The target is the minor tail protein of Anatolevirus, or possibly one domain of it: MTISAKPAIIFADIVLSVGRETRIGFRLFDRERTPIDVSGARASITVTDRHKALLLTAEGVAQDNTVMFFLESPQTVPDVGEYVATIDQNPFNQPRVAQGLVRFDRTATR

The starting nanobody, numbered sequentially along its chain: EVQLQASGGGLVQPGGSLRLSCAASGIDLSSNNVSWYRQAPGKQREVVATITPDGDTYYQDSVEGRFTISRDMAKNTVYLQMNSLKPEDTAVYFCNAEYGPDSGVLYWGQGTQVTVSS

The predicted pose of the binder on its target:
């Protein structure tokens, strides 16, 4: 088993628009601030409420040093949730690449 | 509340010009890196041009000298002026922006189609 470069975790809050698709990406670097090529990796994101109940999950698109998620919020959500995004480098190494709070915005432009 | 929208695409003849616009709400485009990307059918998405908060610009080699990225701070809009268009410039063009300087978090807009053909 070979461990390749490990992404530095992004600690950032994100905003999702209720009832609309939000396209969010994460630009990934290792601890030495070198871009990590994640093309072909499986990426996933999990969003929960504050009680760890699942609100949504999605697989992402990984290309070059970026993972991108197309997220559609459920209509019934709290004002604030939490998220974790991971990549799957191999069965023994599925590091977190980003985590933080999710603010669900109901005032999105009509 | 965070949205980006690319517009201004269309069908043009080789040698023609188009100006794309990336308008945003919820993100101050003058305070963040903003990039134009394109994706042609069957190809991977590639960066075309970037403008930094300091106003520095960077271009893919194949478009340098033909494309110009700029911004209008009053309209919170970033532009891509495309001159001397070639068939290989045919693609869907997207804009993205970081949400916070050097945050690593990007928001992406829906794209606009540019088609260059006779």
């Amino acid at each position: 088993m070979t461990i390749s470069a490990k992404p530095a975790i992004i600690f950032a809050d994100i905003v999702l628009s209720v009832g609309r698709e939000t396209r969010i990406g994460f630009r990934l670097f290792d601890r030495e601030r070198t871009p990590i090529d994640v093309s072909g990796a499986r990426a996933s994101i999990t969003v929960t409420d504050r009680h760890k109940a699942l609100l949504l999950t999605a697989e992402g698109v990984a290309q070059d040093n970026t993972v991108m998620f197309f997220l559609e919020s459920p209509q019934t959500v709290p004002d604030v949730g939490e998220y974790v995004a991971t990549i799957d480098q191999n069965p023994f190494n599925q590091p977190r690449v980003a985590q933080g709070l999710v603010r669900f915005d109901r005032t999105a432009t009509r | 509340e965070v949205q980006l929208q690319a517009s201004g695409g269309g069908l043009v003849q080789p040698g023609g010009s188009l100006r794309l616009s990336c308008a945003a709400s919820g993100i101050d485009l003058s305070s963040n890196n903003v990039s134009w990307y394109r994706q042609a059918p069957g190809k991977q998405r590639e960066v075309v041009a970037t403008i930094t908060p300091d106003g520095d610009t960077y271009y893919q080699d194949s478009v340098e000298g033909r494309f110009t990225i700029s911004r209008d701070m009053a309209k919170n809009t970033v532009y891509l002026q495309m001159n001397s268009l070639k068939p290989e410039d045919t693609a869907v063009y997207f804009c993205n922006a970081e949400y916070g300087p050097d945050s690593g978090v990007l928001y992406w807009g829906q794209g606009t189609q540019v088609t260059v053909s006779s």

All structures and changes in binding described here are computed, not measured.

The first trial changes three CDR3 residues: S to N at position 103, G to Y at 104 and L to R at 106. Predicted affinity falls sharply, and no reliable pose emerges. In the parent, G104 and L106 make main-chain hydrogen bonds with the target's R27 and G25, as paired strands do, while S103 only grazes target I10. An arginine at 106 would put a positive charge beside R27, though any of the three mutations could be responsible.

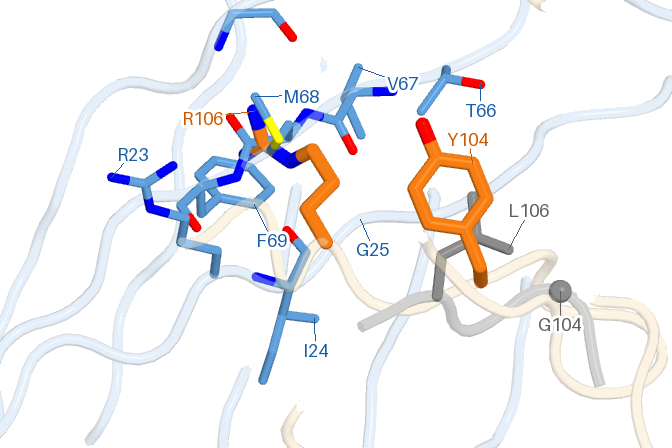
G to Y at 104 and L to R at 106, overlaid on the parent's pose near target G25, T66 and M68, with old side chains gray, new ones orange and target residues blue. Only one of the repeated predictions is pictured each time, with dashes for its possible hydrogen bonds; some don't hold up in repeat predictions, and the text doesn't count them.

Next comes Y to V at position 107, in CDR3, which gives a far poorer predicted binder with no dependable pose. The tyrosine lies against target T22 and I24 and hydrogen-bonds to the backbone of target V15. Valine is shorter and has no hydroxyl, so it probably cannot do both jobs.

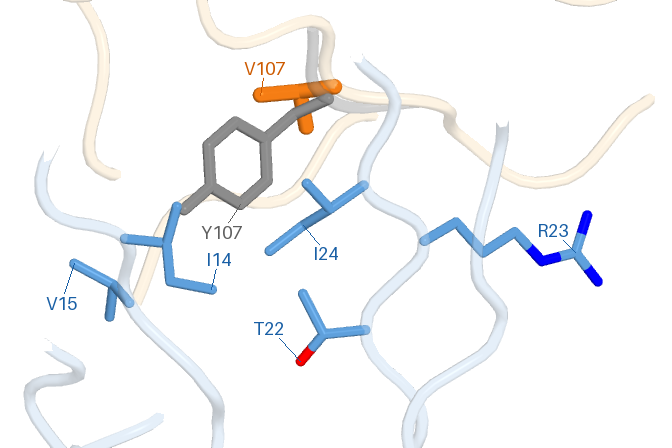
Y to V at 107, overlaid on the parent's pose by target V15, T22 and I24.

Changing L to F at position 106 is predicted to improve binding. The main-chain bond to target G25 and the packing on G25 and R27 remain, and the ring also reaches target F26, T66 and M68. A glycine in a strand leaves an open patch above it, which a flat ring plausibly covers better than leucine. In the framework, R45, W108 and Q110 gain contacts with target M68, F70 and R23, respectively. This variant becomes the parent.

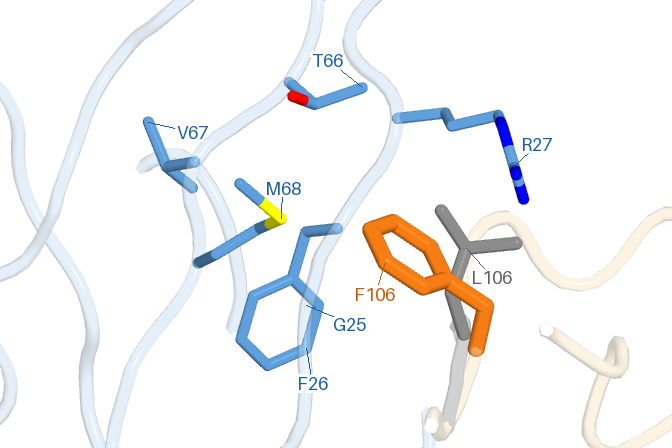
L to F at 106, with target G25, F26, R27, T66 and M68.

The next trial combines Y to N at position 58, E to D at 98 and F to L at 106. Predicted binding is greatly reduced, and the pose becomes uncertain. Leucine supported a pose in the starting design, so it is unlikely to be the whole cause. Y58, in CDR2, has no steady target contact. E98, in CDR3, only brushes target R27 here but formed a salt bridge with it at the start, and aspartate may be too short to reach.

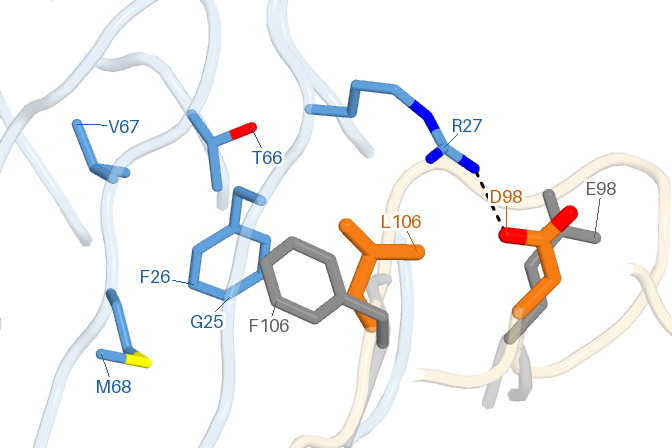
F to L at 106 and E to D at 98, near target G25, R27 and M68.

With S to I at position 31, P to S at 53 and F to L at 106, predicted binding is about unchanged. Positions 31 and 53, in CDR1 and CDR2, make no lasting contact before or after. Leucine gives up target F26, T66 and M68, and the framework contacts with M68 and F70 go too. The contacts do not explain why this costs so little. The parent keeps F106.

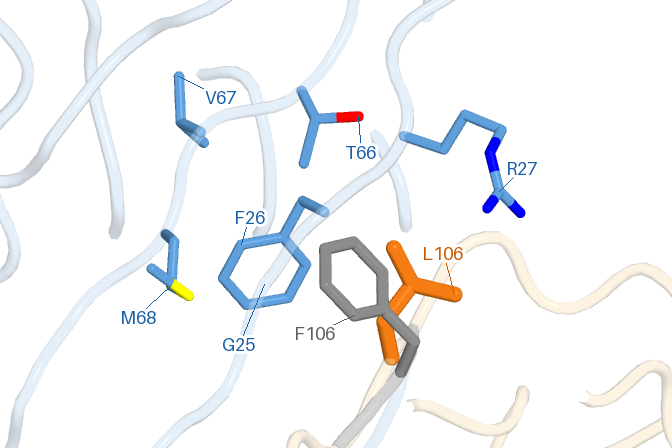
F to L at 106, against target G25, F26, R27, T66 and M68.

Mutating V to I at position 105, in CDR3, is expected to hurt badly, and the model finds no convincing pose. The valine rests on target I24 and F26, between two binder residues that pair with the target's backbone. One extra carbon has a large effect, which suggests that this spot is sensitive to shape.

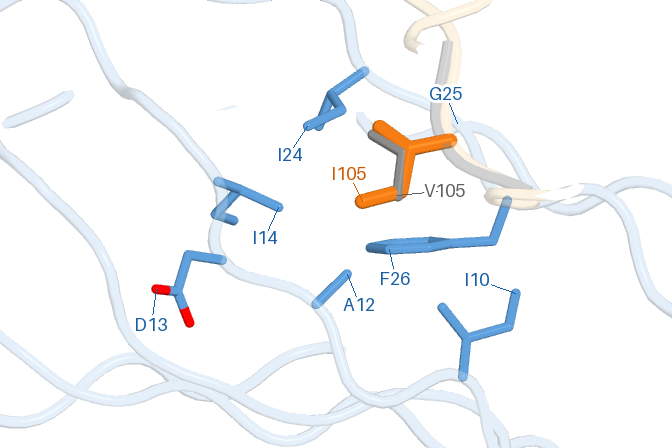
V to I at 105, near target I14, I24 and F26.

At the same site, V to N at position 105 also makes a much poorer predicted binder without a settled pose. Asparagine is close to valine in size, but its amide would face the nonpolar I24 and F26 of the target, probably shedding water without finding a hydrogen-bond partner.

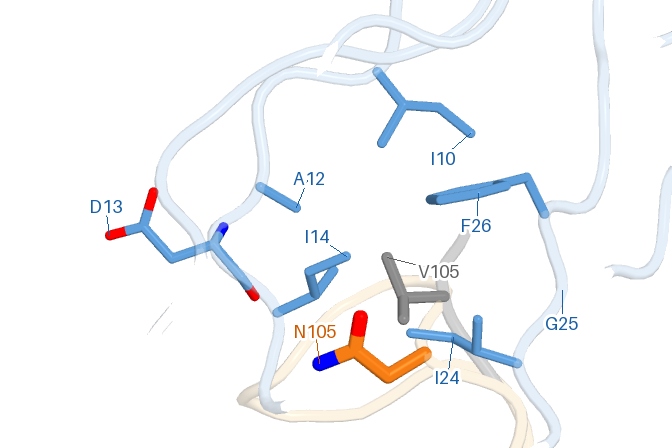
V to N at 105, overlaid on the parent's pose by target I14, I24 and F26.

Predicted affinity falls with G to F at position 104. The main-chain bond to target R27 survives, and the ring adds packing on target I10 and F29, so the contacts alone do not account for the loss. Glycine may allow a backbone shape or a close approach that a side chain disturbs.

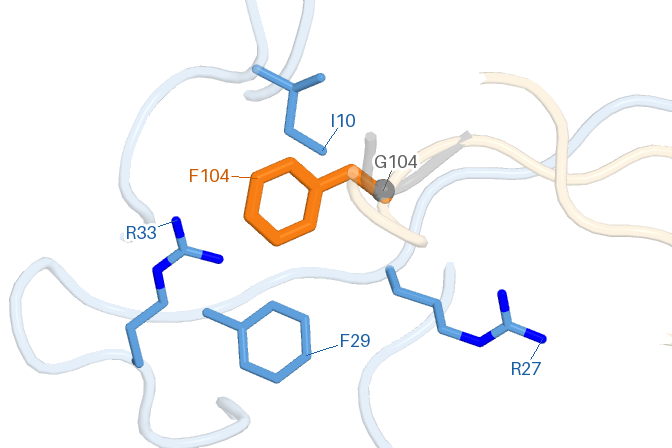
G to F at 104, with target I10, R27 and F29.

Three CDR3 mutations follow: Y to D at position 99, F to T at 106 and Y to Q at 107. Together they are predicted to impair binding severely, leaving no reliable pose. The parent's Y99 rests on target V15, F106 covers the patch around G25, and Y107 lies on T22 and I24. Replacing all three rings with smaller polar groups presumably removes much of the buried nonpolar surface.

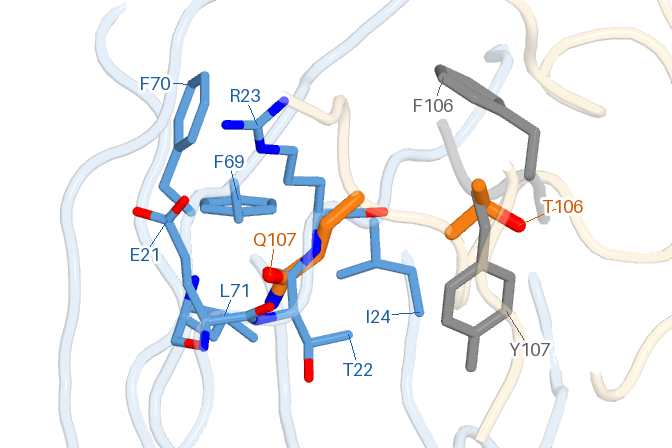
F to T at 106 and Y to Q at 107, overlaid on the parent's pose near target T22, R23 and I24.

Another trial takes Y to K at position 99, S to N at 103 and F to Y at 106. Predicted binding drops steeply, again with no trustworthy pose. Lysine would bring a charge to the contact with target V15, and tyrosine a hydroxyl to the patch by target T66 and M68, while position 103 has little contact to lose. Their effects cannot be separated here.

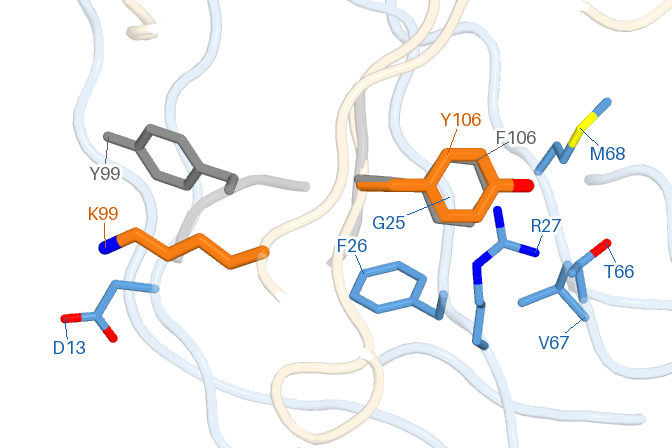
F to Y at 106 and Y to K at 99, with target D13, G25, R27 and M68.

The variant with G to A at position 26, D to S at 56 and N to W at 96 is a better predicted binder. Positions 26 and 56, in CDR1 and CDR2, stay clear of the target. At the base of CDR3, position 96 trades a hydrogen bond to target R27 for packing on M68, whose flexible, sulfur-containing side chain suits an aromatic partner. This is the likeliest source of the gain, though it is not tested alone. The binder's Q3 and Q110 lose contacts with target R20 and R23. All three mutations are carried forward.

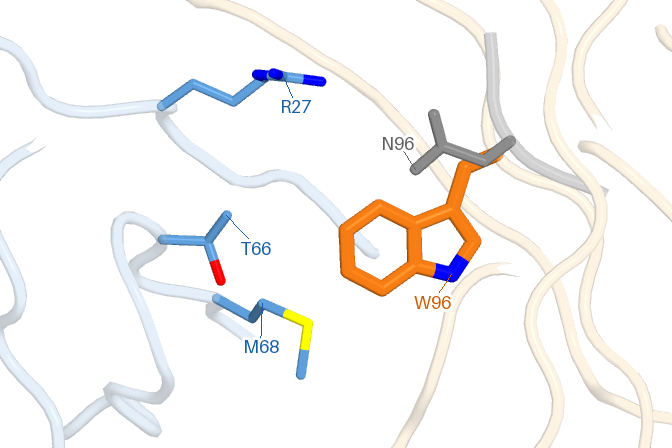
N to W at 96, with target R27, T66 and M68.

G to I at position 104 is predicted to impair binding heavily. Isoleucine keeps the main-chain bond to target R27 and packs on I10 and R27, but the binder's W96 loses target M68 and its R45 loses a hydrogen bond to target Q63. As with phenylalanine, new local packing brings no benefit, perhaps because a side chain here shifts how the nanobody sits.

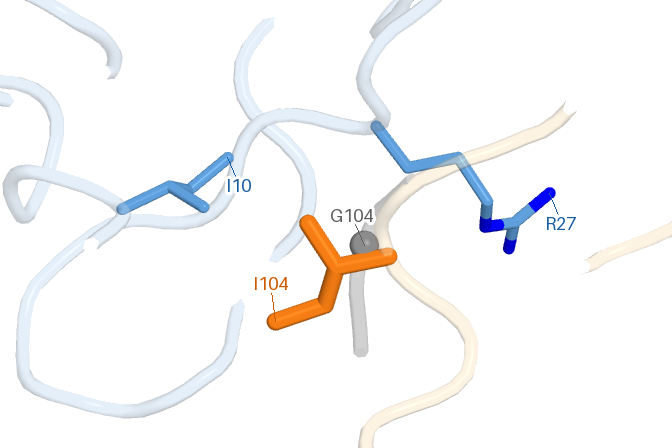
G to I at 104, beside target I10 and R27.

Combining W to Y at position 96, V to K at 105 and Y to W at 107 lowers predicted affinity sharply, and no clear pose remains. Lysine would put a charge against target I24 and F26, and tryptophan lacks the hydroxyl with which Y107 can reach the backbone of target V15. Either might suffice, so little can be said about the smaller ring at 96.

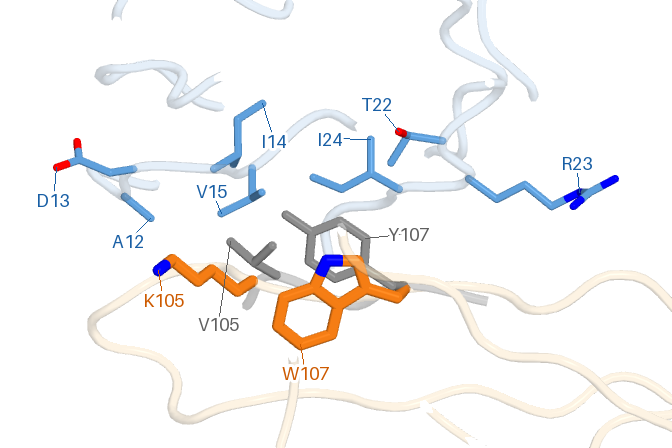
V to K at 105 and Y to W at 107, overlaid on the parent's pose by target V15, T22 and I24.

On its own, P to S at position 53 leaves predicted binding essentially the same. Neither residue makes steady contact from this part of CDR2, and the parent keeps its proline.

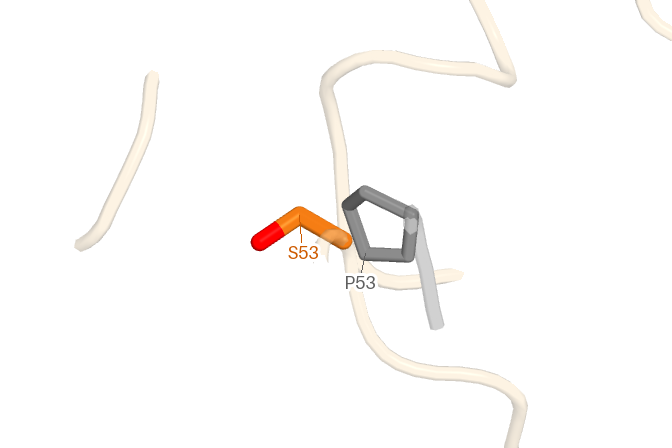
P to S at 53, with no target residue near enough to be drawn.

Next are N to M at position 32, P to K at 101 and S to T at 103, and predicted affinity rises greatly. The local changes are too small to explain this: M32 in CDR1 makes no steady contact, K101 in CDR3 just reaches target R33, and T103 brushes target A12 as well as I10. Elsewhere, the binder's V2 gains target T22, and its A26 packs on target D105 and makes a backbone hydrogen bond to target R103, while its Q44 and R45 let go of target Q63. The mutations may reshape the loops and let the nanobody settle differently. All three pass into the new parent.

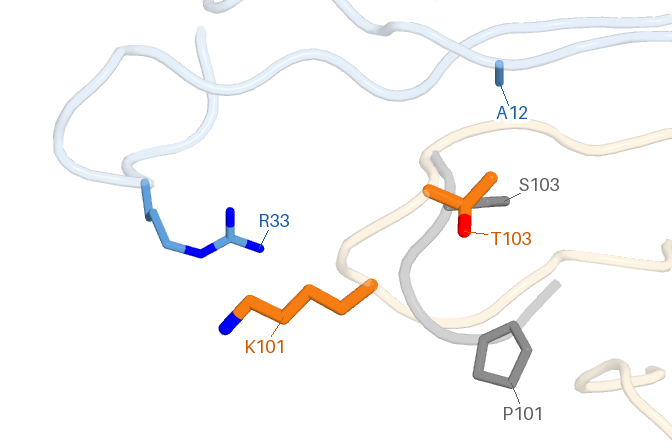
S to T at 103 and P to K at 101, near target A12 and R33.

A trial of D to S at position 102, G to T at 104 and V to L at 105 yields a poorer predicted binder. Position 102 still only skims target R33, and leucine meets the same target I14, I24 and F26 as valine, so a larger side chain can fit at 105 in this setting. Threonine keeps the main-chain bond to R27 and adds target I10 and F29. The earlier results at 104 make it a suspect, but it is not isolated.

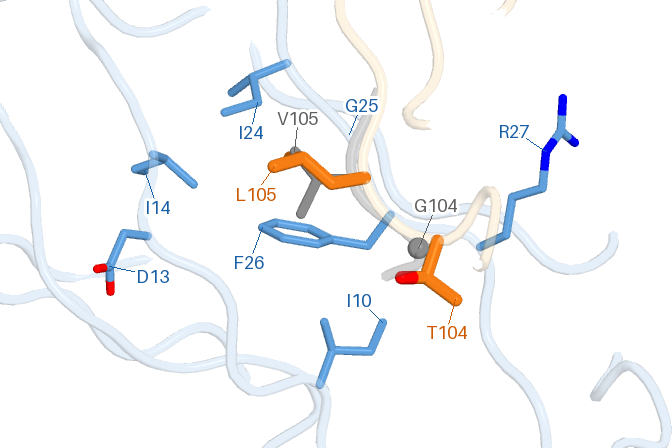
V to L at 105 and G to T at 104, with target I10, I14, I24, F26 and R27.

F to Y at position 106, now alone, is expected to hurt a great deal. Tyrosine keeps every contact that phenylalanine makes, but the binder's W96 loses target M68, while its Q110 regains target R23. The added hydroxyl may be costly to bury, or may crowd the neighboring tryptophan off M68.

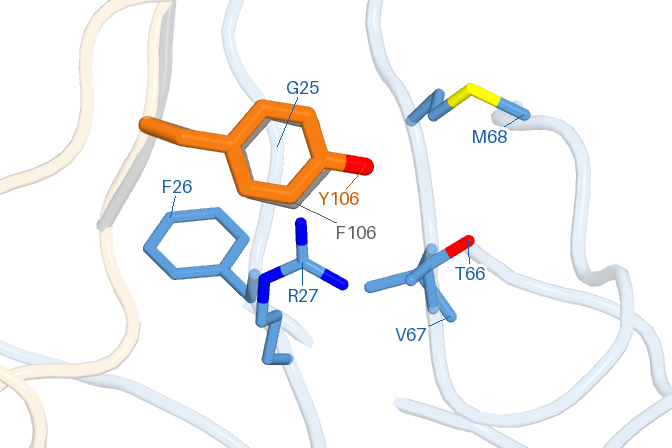
F to Y at 106, with target G25, F26, R27, T66 and M68.

With E to D at position 98, T to F at 103 and G to I at 104, predicted binding is strongly reduced. The parent's E98 packs on target R27 and forms a salt bridge with it, and the shorter aspartate does neither. F103 now lies on R27, I104 touches target I10, and W96 again loses M68. New contacts from the binder's E1 and S25 to target T107, and from Q110 to target R23, evidently do not compensate. Isoleucine at 104 was already very costly alone, so the lost salt bridge need not be the main cause.

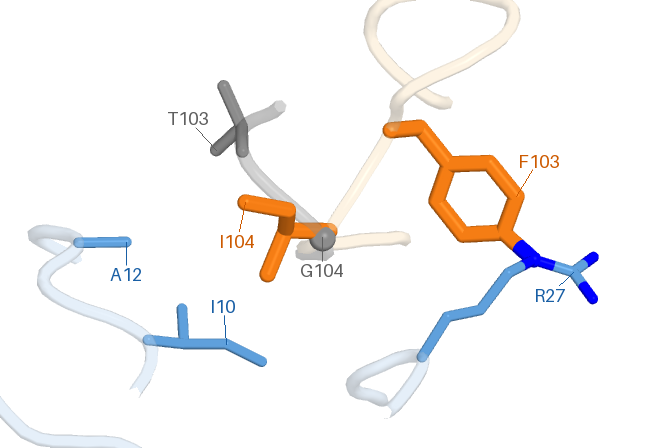
G to I at 104 and T to F at 103, near target I10, A12 and R27.

The best design is therefore the last parent, with A26, M32, S56, W96, K101, T103 and F106. It is a far better predicted binder than the start, and its interface is modelled with confidence: EVQLQASGGGLVQPGGSLRLSCAASAIDLSSMNVSWYRQAPGKQREVVATITPDGSTYYQDSVEGRFTISRDMAKNTVYLQMNSLKPEDTAVYFCWAEYGKDTGVFYWGQGTQVTVSS

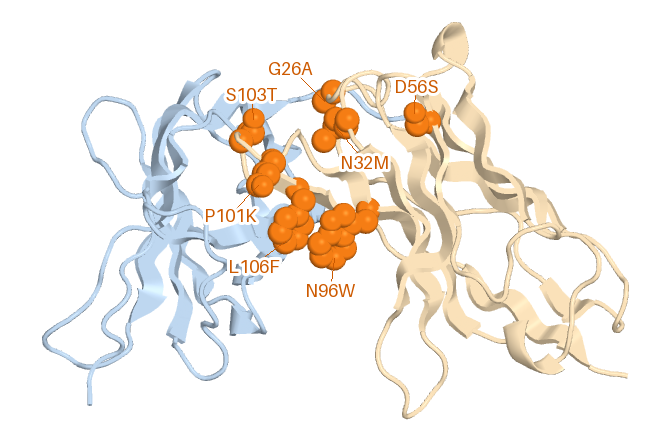
The final complex, with the target pale blue, the binder pale orange and the side chains that differ from the start as orange spheres.

The predictions favor a binder that runs a strand alongside the target's R23 to R27, with main-chain hydrogen bonds from binder positions 104, 106 and 108. They favor glycine at 104, valine at 105 against target I14, I24 and F26, and phenylalanine at 106 over target G25, with leucine a workable alternative. Position 107 suits tyrosine, which packs on target T22 and I24 and bonds to the backbone of V15. The binder's W96 and W108 both cover target M68, and glutamate at 98 has the length to pair with target R27. The binder's first three residues, with A26 and I27, extend the interface to target V15, S17, R20, R103 and D105, although their separate contributions are untested. M32, K101 and T103 are favored as a set.

The predictions argue against side chains at 104, isoleucine or polar residues at 105, an added hydroxyl at 106 and loss of the tyrosine at 107. Extra contacts along this strand are not enough in themselves, since several variants gain them and still bind less well in the model.